The target was a DUF305 domain-containing protein from Pseudomonadota, possibly a single domain of it, with the sequence: MMKIQSLALILALSALPASAQAQGMHGGHSGHSTPAQTTQRVDTPATQAYRQANEAMHRNMDIVFSGDPDVDFVRGMIPHHQGAIDMANVALQHGKDEQVRKWATDVIREQEREIAEMRDWLKKKGVE

The starting design was a 67-residue minibinder: MSKPERDAEIYLSFVEKAREAVEKGDLKKLEKAEKDFRKVAKGFENPQYLDFMLNIVASAREKIEAQ

Predicted complex (target, then binder):
């Protein structure tokens, strides 16, 4: 289980590609044996980092729902924004395109502001 | 500007310095940028930014050494 540790695992990239041997599990249904599944599967350090960020985001978005739709939106959107920041950092680490870099920079800047505002809102409502 | 916004701006400034170090092939510039960031990052609200910095440094060092 890779809760908050998913971001640290970006640092251990080489070990994760090696766990591709666990891919033997796809010999069954995941292996459909269709041409689309037997073509290339991209597994670079950047791709692994994006997958880890996505997986961590989904785990962290599995919040305890209060039943109040406003609280549940805010509680879920904080980890969603954290995941977007993680992905933006993957782009800054591995990417080369200047337009993508500008978008990633803007994501980090704006979503840190929104996370701070959302956390403050939860605190003022007493539902952190 | 909130503190997390200021923290993010400090981090993004570091990212740009690391990129400049790669463009110049200047490992000392990269190491100075890392050292300066570590001093300020102790005060960051989100400790994850140290991991982000480490990832940037590792990638930048690899690129400089490949030049």

The site lay on target helices, between Q82 and A116. Acidic D86, E98 and E112, basic R101, R109 and R113, and polar Q82, N89 and Q93 accompanied the hydrophobic I85, L92 and I108. The binder faced them with helices 1 and 3. All structures and binding outcomes here came from a prediction model, and none was measured in an assay. Each round edited the best binder so far, called the reference, which at first was the starting design.

Round 1 combined P4Y in helix 1 with Y49M and I56L in helix 3. P4 had rested on target A116, Y49 had packed against and hydrogen-bonded to target E112, and I56 had touched target L92 and Q93. The variant came out far behind in the prediction and was dropped. The model could not place it reliably. Methionine lacks tyrosine's hydroxyl, which may have mattered, but the edits could not be separated.

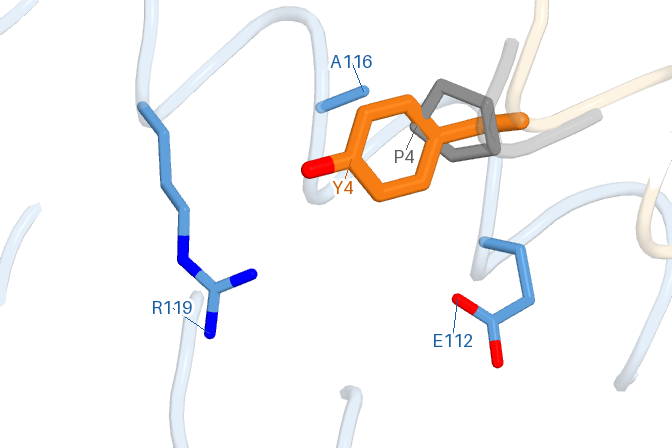
P4Y near target E112, A116 and R119, with the old side chain in gray, the new one in orange and target residues in blue. The close-ups each come from a single predicted structure, whose polar contacts are dashed; some don't hold up in repeat predictions, and the text doesn't count them.

Round 2 made R19K in helix 1, where the arginine formed a salt bridge with target E98 but also lay against the like-charged target R101. This design came out ahead in the prediction and became the reference. K19 kept the salt bridge and the packing without the close approach of positive charges. Its smaller charged group probably suited a spot with an acid and a base side by side.

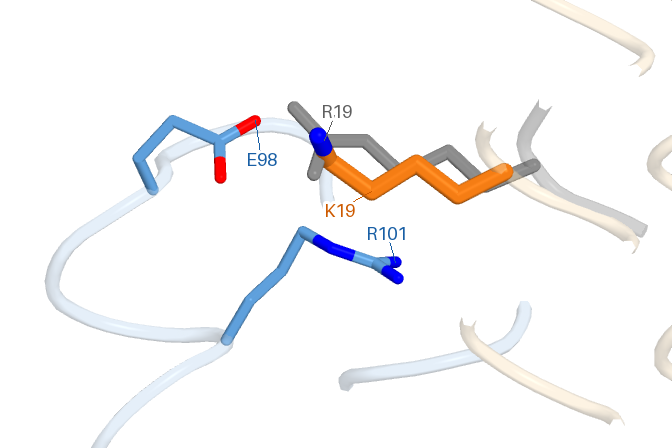
R19K with target E98 and R101.

Round 3 introduced V15F, A18V and F52E. V15 had touched target L92, A18 had no lasting contact, and F52, in helix 3, had covered target I85 and N89. The prediction put the variant far behind, with no dependable binding pose, and it was discarded. Crowding by F15 or the replacement of a packing ring by a charge could each have contributed.

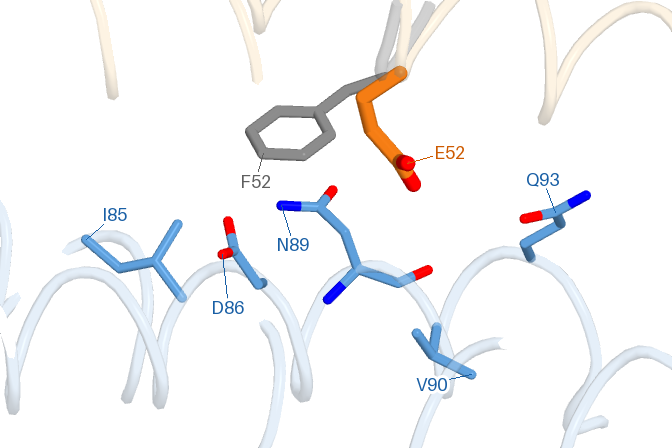
F52E, overlaid on the reference pose, with target I85, D86, N89, V90 and Q93.

In round 4, E5R replaced a helix 1 glutamate that leaned on target R113. It came out behind in the prediction and was not kept. R5 packed against target R109 and R113, so repulsion among the arginines was the likely cost.

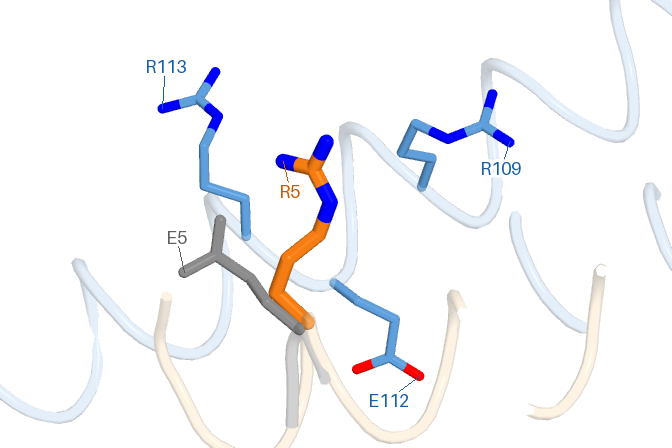
E5R with target R109, E112 and R113.

Round 5 altered helix 1 with A8V, E9Q and L12A. A8 had sat against target E112, E9 had packed on target R109 and formed a salt bridge with it, and L12 had lain across target T105, I108 and R109. The set fell far behind in the prediction and was rejected. Its placement on the target was uncertain. Shortening L12 plausibly removed central packing, although that edit was not isolated.

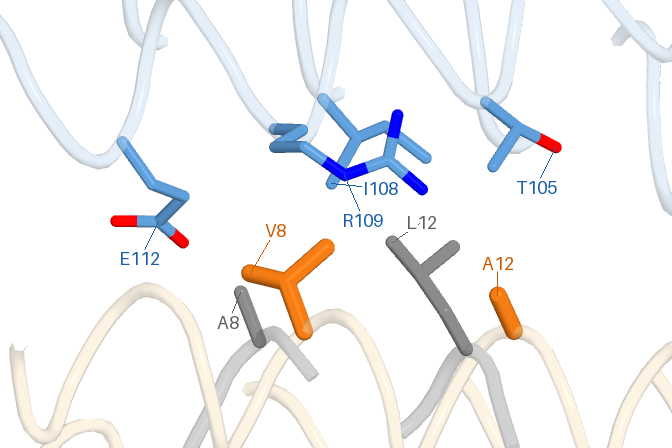
A8V and L12A with target T105, I108, R109 and E112.

Round 6 tested E9L alone, removing the charge that paired with target R109. The variant finished far behind in the prediction, and the reference stood. The binder adopted a different pose, with L9 against target L92. A large hydrophobic side chain here may have encouraged a competing arrangement, so the result did not measure the salt bridge's worth.

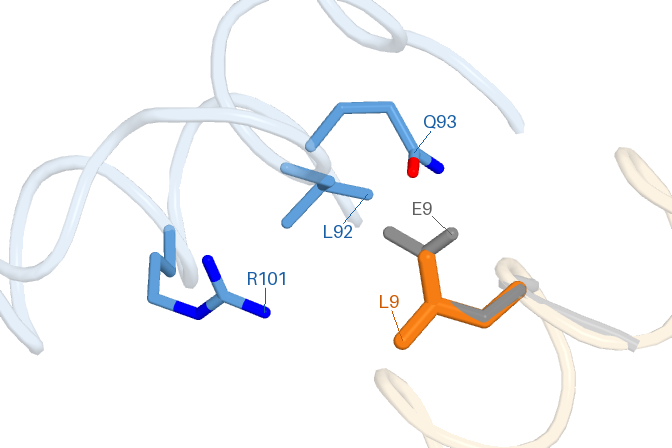
E9L with target L92, Q93 and R101, the earlier binder overlaid on the variant's pose.

Round 7 made Q48Y in helix 3, where the reference's glutamine hydrogen-bonded to target Q82 and D86. The prediction placed it behind, so Q48 stayed. Y48 packed on Q82 but made neither bond. Binder N46 gained hydrogen bonds to target Q82 and E112, while binder K19 drew close to the like-charged target R101. Losing the polar link to D86 probably contributed.

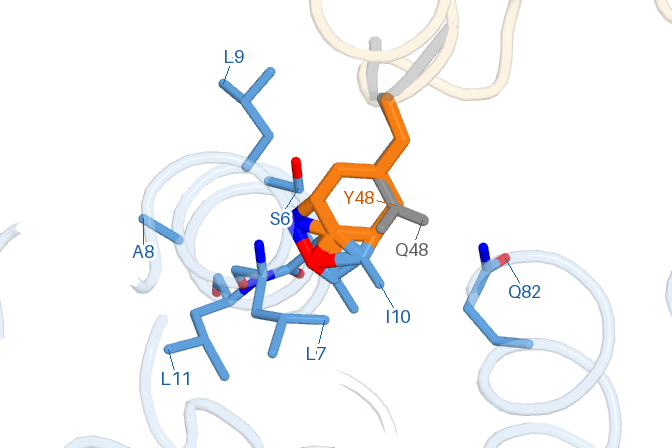
Q48Y with target Q82 and S6 to L11, the earlier binder overlaid on the variant's pose.

In round 8, V15I enlarged the helix 1 residue that touched target L92. It came out about level in the prediction and was not adopted. I15 still packed on L92, and its backbone hydrogen-bonded to target R101. The position apparently tolerated an extra carbon without benefiting from it.

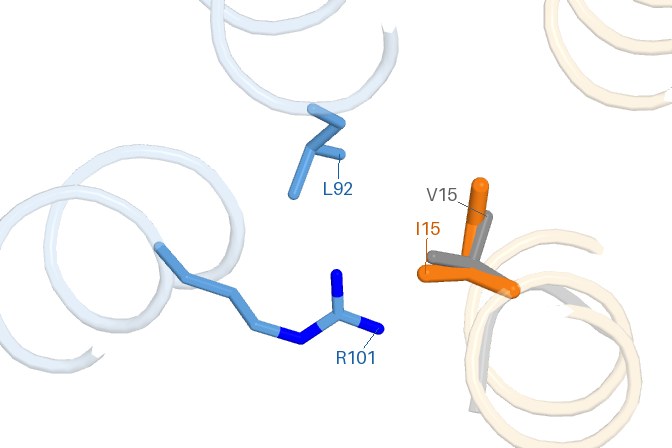
V15I with target L92 and R101.

Round 9 combined P4A, E9D and L12N. The original residues had contacted target A116, target R109 and the target's T105, I108 and R109 patch, respectively. This variant landed far behind in the prediction and was set aside. No trustworthy pose emerged. As in round 5, L12 had been replaced, which suggested a need for hydrophobic bulk there, but again other edits accompanied it.

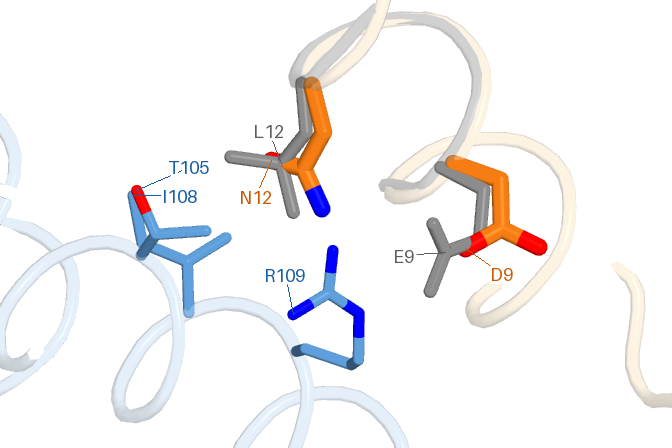
L12N and E9D, overlaid on the reference pose, with target T105, I108 and R109.

Round 10 trimmed the salt-bridge partner of target R109 with E9A. The prediction showed essentially no change, and E9 was retained. A9 made no persistent contact with the target. The salt bridge therefore seemed dispensable, and the setback with leucine more likely reflected what leucine added than what it removed.

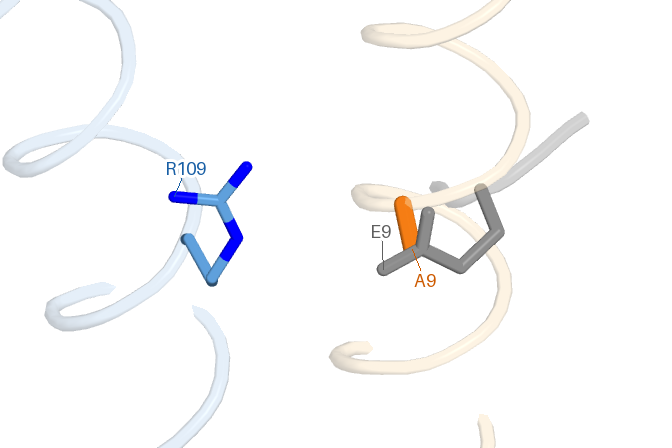
E9A with target R109.

Round 11 made F52Y, adding a hydroxyl to the helix 3 ring that lay on target I85 and N89. The variant came out ahead in the prediction and took over as the reference. Y52 preserved that packing and also reached target D86, touching it and forming a hydrogen bond. Tyrosine probably suited this boundary between hydrophobic and acidic surface because it could serve both.

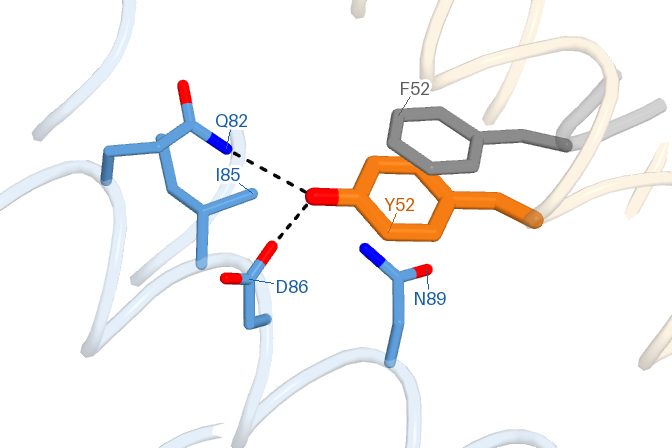
F52Y with target Q82, I85, D86 and N89.

Round 12 brought together K19R, N46D and E65M. K19 had paired with target E98 and packed on R101, the loop residue N46 had only grazed target Q82 and E112, and E65 in helix 3 had no stable contact. Together they came out behind in the prediction and were dropped. R19 crowded the positive R101 and lacked the salt bridge, D46 approached the negative E112, and M65 stayed off the target. Binder Q48 also lost its hydrogen bond to target D86, and binder Y52 its packing there. The like-charge pairings were plausible causes, and round 2 supported a cost for R19.

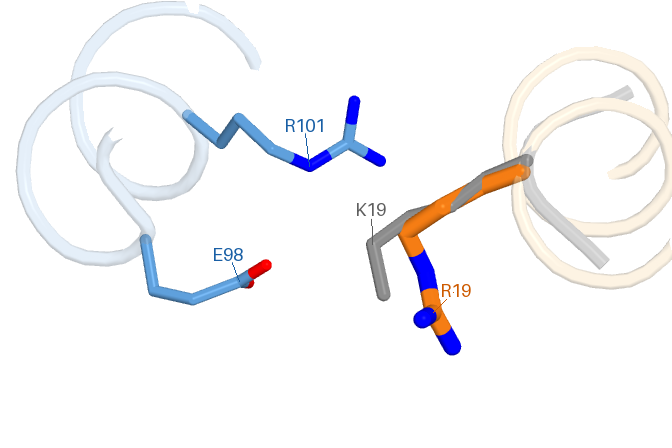
K19R with target E98 and R101.

In round 13, E5L replaced the glutamate beside target R113. The two designs were roughly even in the prediction, leaving the reference in place. L5 packed on target R109 instead. Read with round 4, this suggested that position 5 needed no negative charge but was poorly served by a positive one.

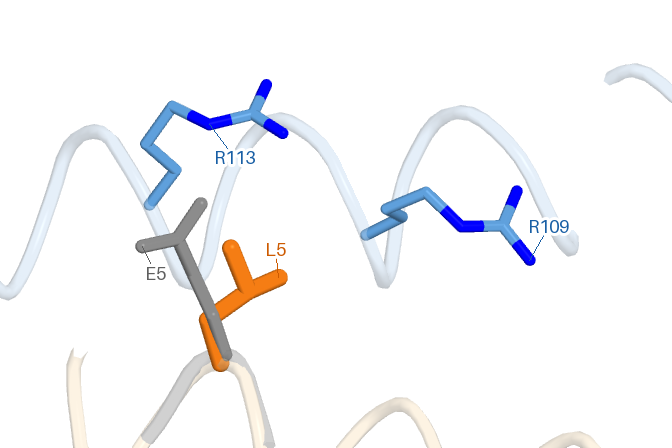
E5L with target R109 and R113.

Round 14 combined K19R, Q48D and Y52F. K19 had engaged target E98 and R101, Q48 had hydrogen-bonded to target Q82 and D86, and Y52 had covered target I85, D86 and N89 while bonding to D86. The variant trailed far behind in the prediction and was discarded. R19 kept the salt bridge but brought its charge near R101, F52 lost hold of D86, and D48 set a negative charge beside that aspartate. Undoing both earlier gains while adding repulsion probably explained the size of the drop.

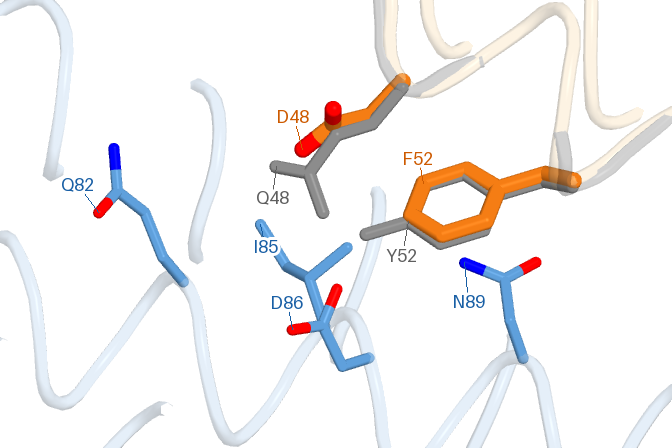
Y52F and Q48D with target Q82, I85, D86 and N89.

Round 15 introduced Y11H, L27M and Q48K. Y11 in helix 1 had packed against and hydrogen-bonded to target N89, L27 in helix 2 had no steady contact, and Q48 had bonded to target Q82 and D86. The prediction put this design ahead, and all three edits entered the reference. H11 kept the hydrogen bond without the packing, M27 remained outside the interface, and K48 lay on Q82 and formed a salt bridge with D86. Further along helix 3, S59 switched its hydrogen bond from the backbone of target Q93 to the side chain, and K63 bonded to that backbone. Binder N55 stopped packing on Q93, and I56 left target L92. The new salt bridge was an appealing explanation, but no variant isolated it.

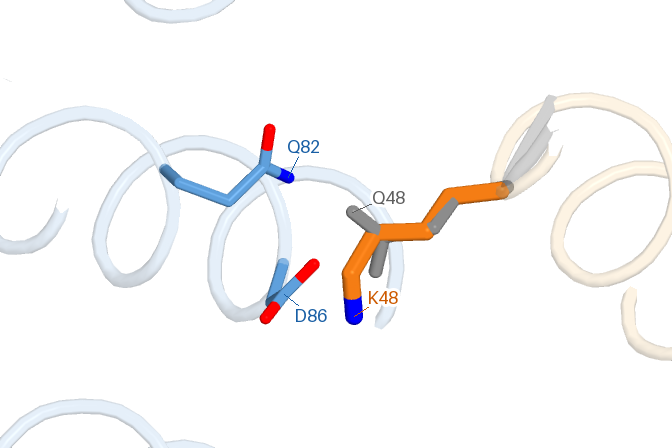
Q48K with target Q82 and D86.

Round 16 reversed the charge paired with target R109 through E9K. It came out behind in the prediction and was not carried forward. K9 still packed on R109, without a salt bridge. Since alanine had been tolerated, the added positive charge was the likelier cause.

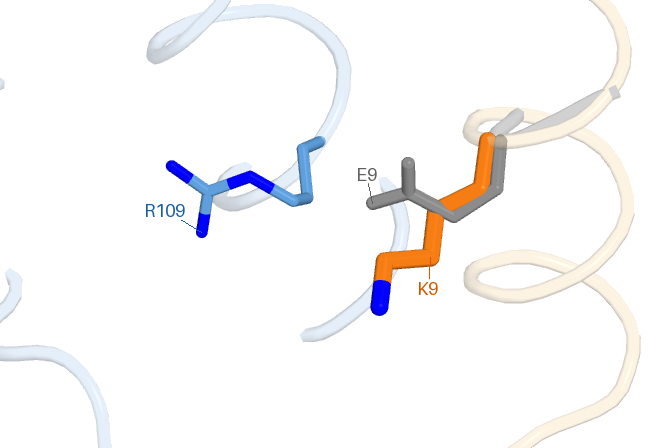
E9K with target R109.

The best design overall was that of round 15, carrying Y11H, R19K, L27M, Q48K and F52Y. It came out far ahead of the start in the prediction, with a confidently modelled interface, although binder E23 sat near the like-charged target E98. Its sequence was: MSKPERDAEIHLSFVEKAKEAVEKGDMKKLEKAEKDFRKVAKGFENPKYLDYMLNIVASAREKIEAQ

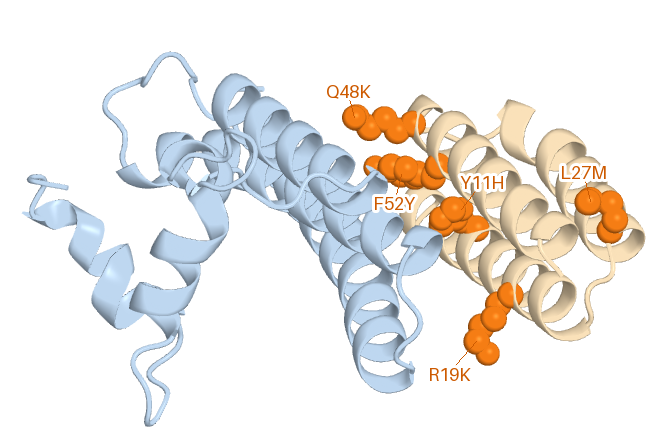
The final complex, with the target in pale blue, the binder in pale orange and side chains that differ from the start as orange spheres.

For this target, the predictions favored hydrophobic packing bordered by well-matched polar groups. The clearest preferences were lysine over arginine at binder position 19, by target E98 and R101, and tyrosine at 52, covering target I85 and N89 while bonding to D86. Position 48 appeared to need a hydrogen-bond donor or positive charge that reached D86. Valine or isoleucine served at 15, against target L92. L12 on the target's I108 patch, small A8 and hydrogen-bonding Y49 at target E112, a polar ring at 11 for target N89, and the helix 3 contacts with target Q93 completed the interface, though none was tested alone. The predictions disfavored positive charge at 5 or 9 near the target's arginines, leucine at 9 and tyrosine at 48. On the weaker evidence of combined edits, they also disfavored acids at 46, 48 or 52 and small or polar replacements for L12.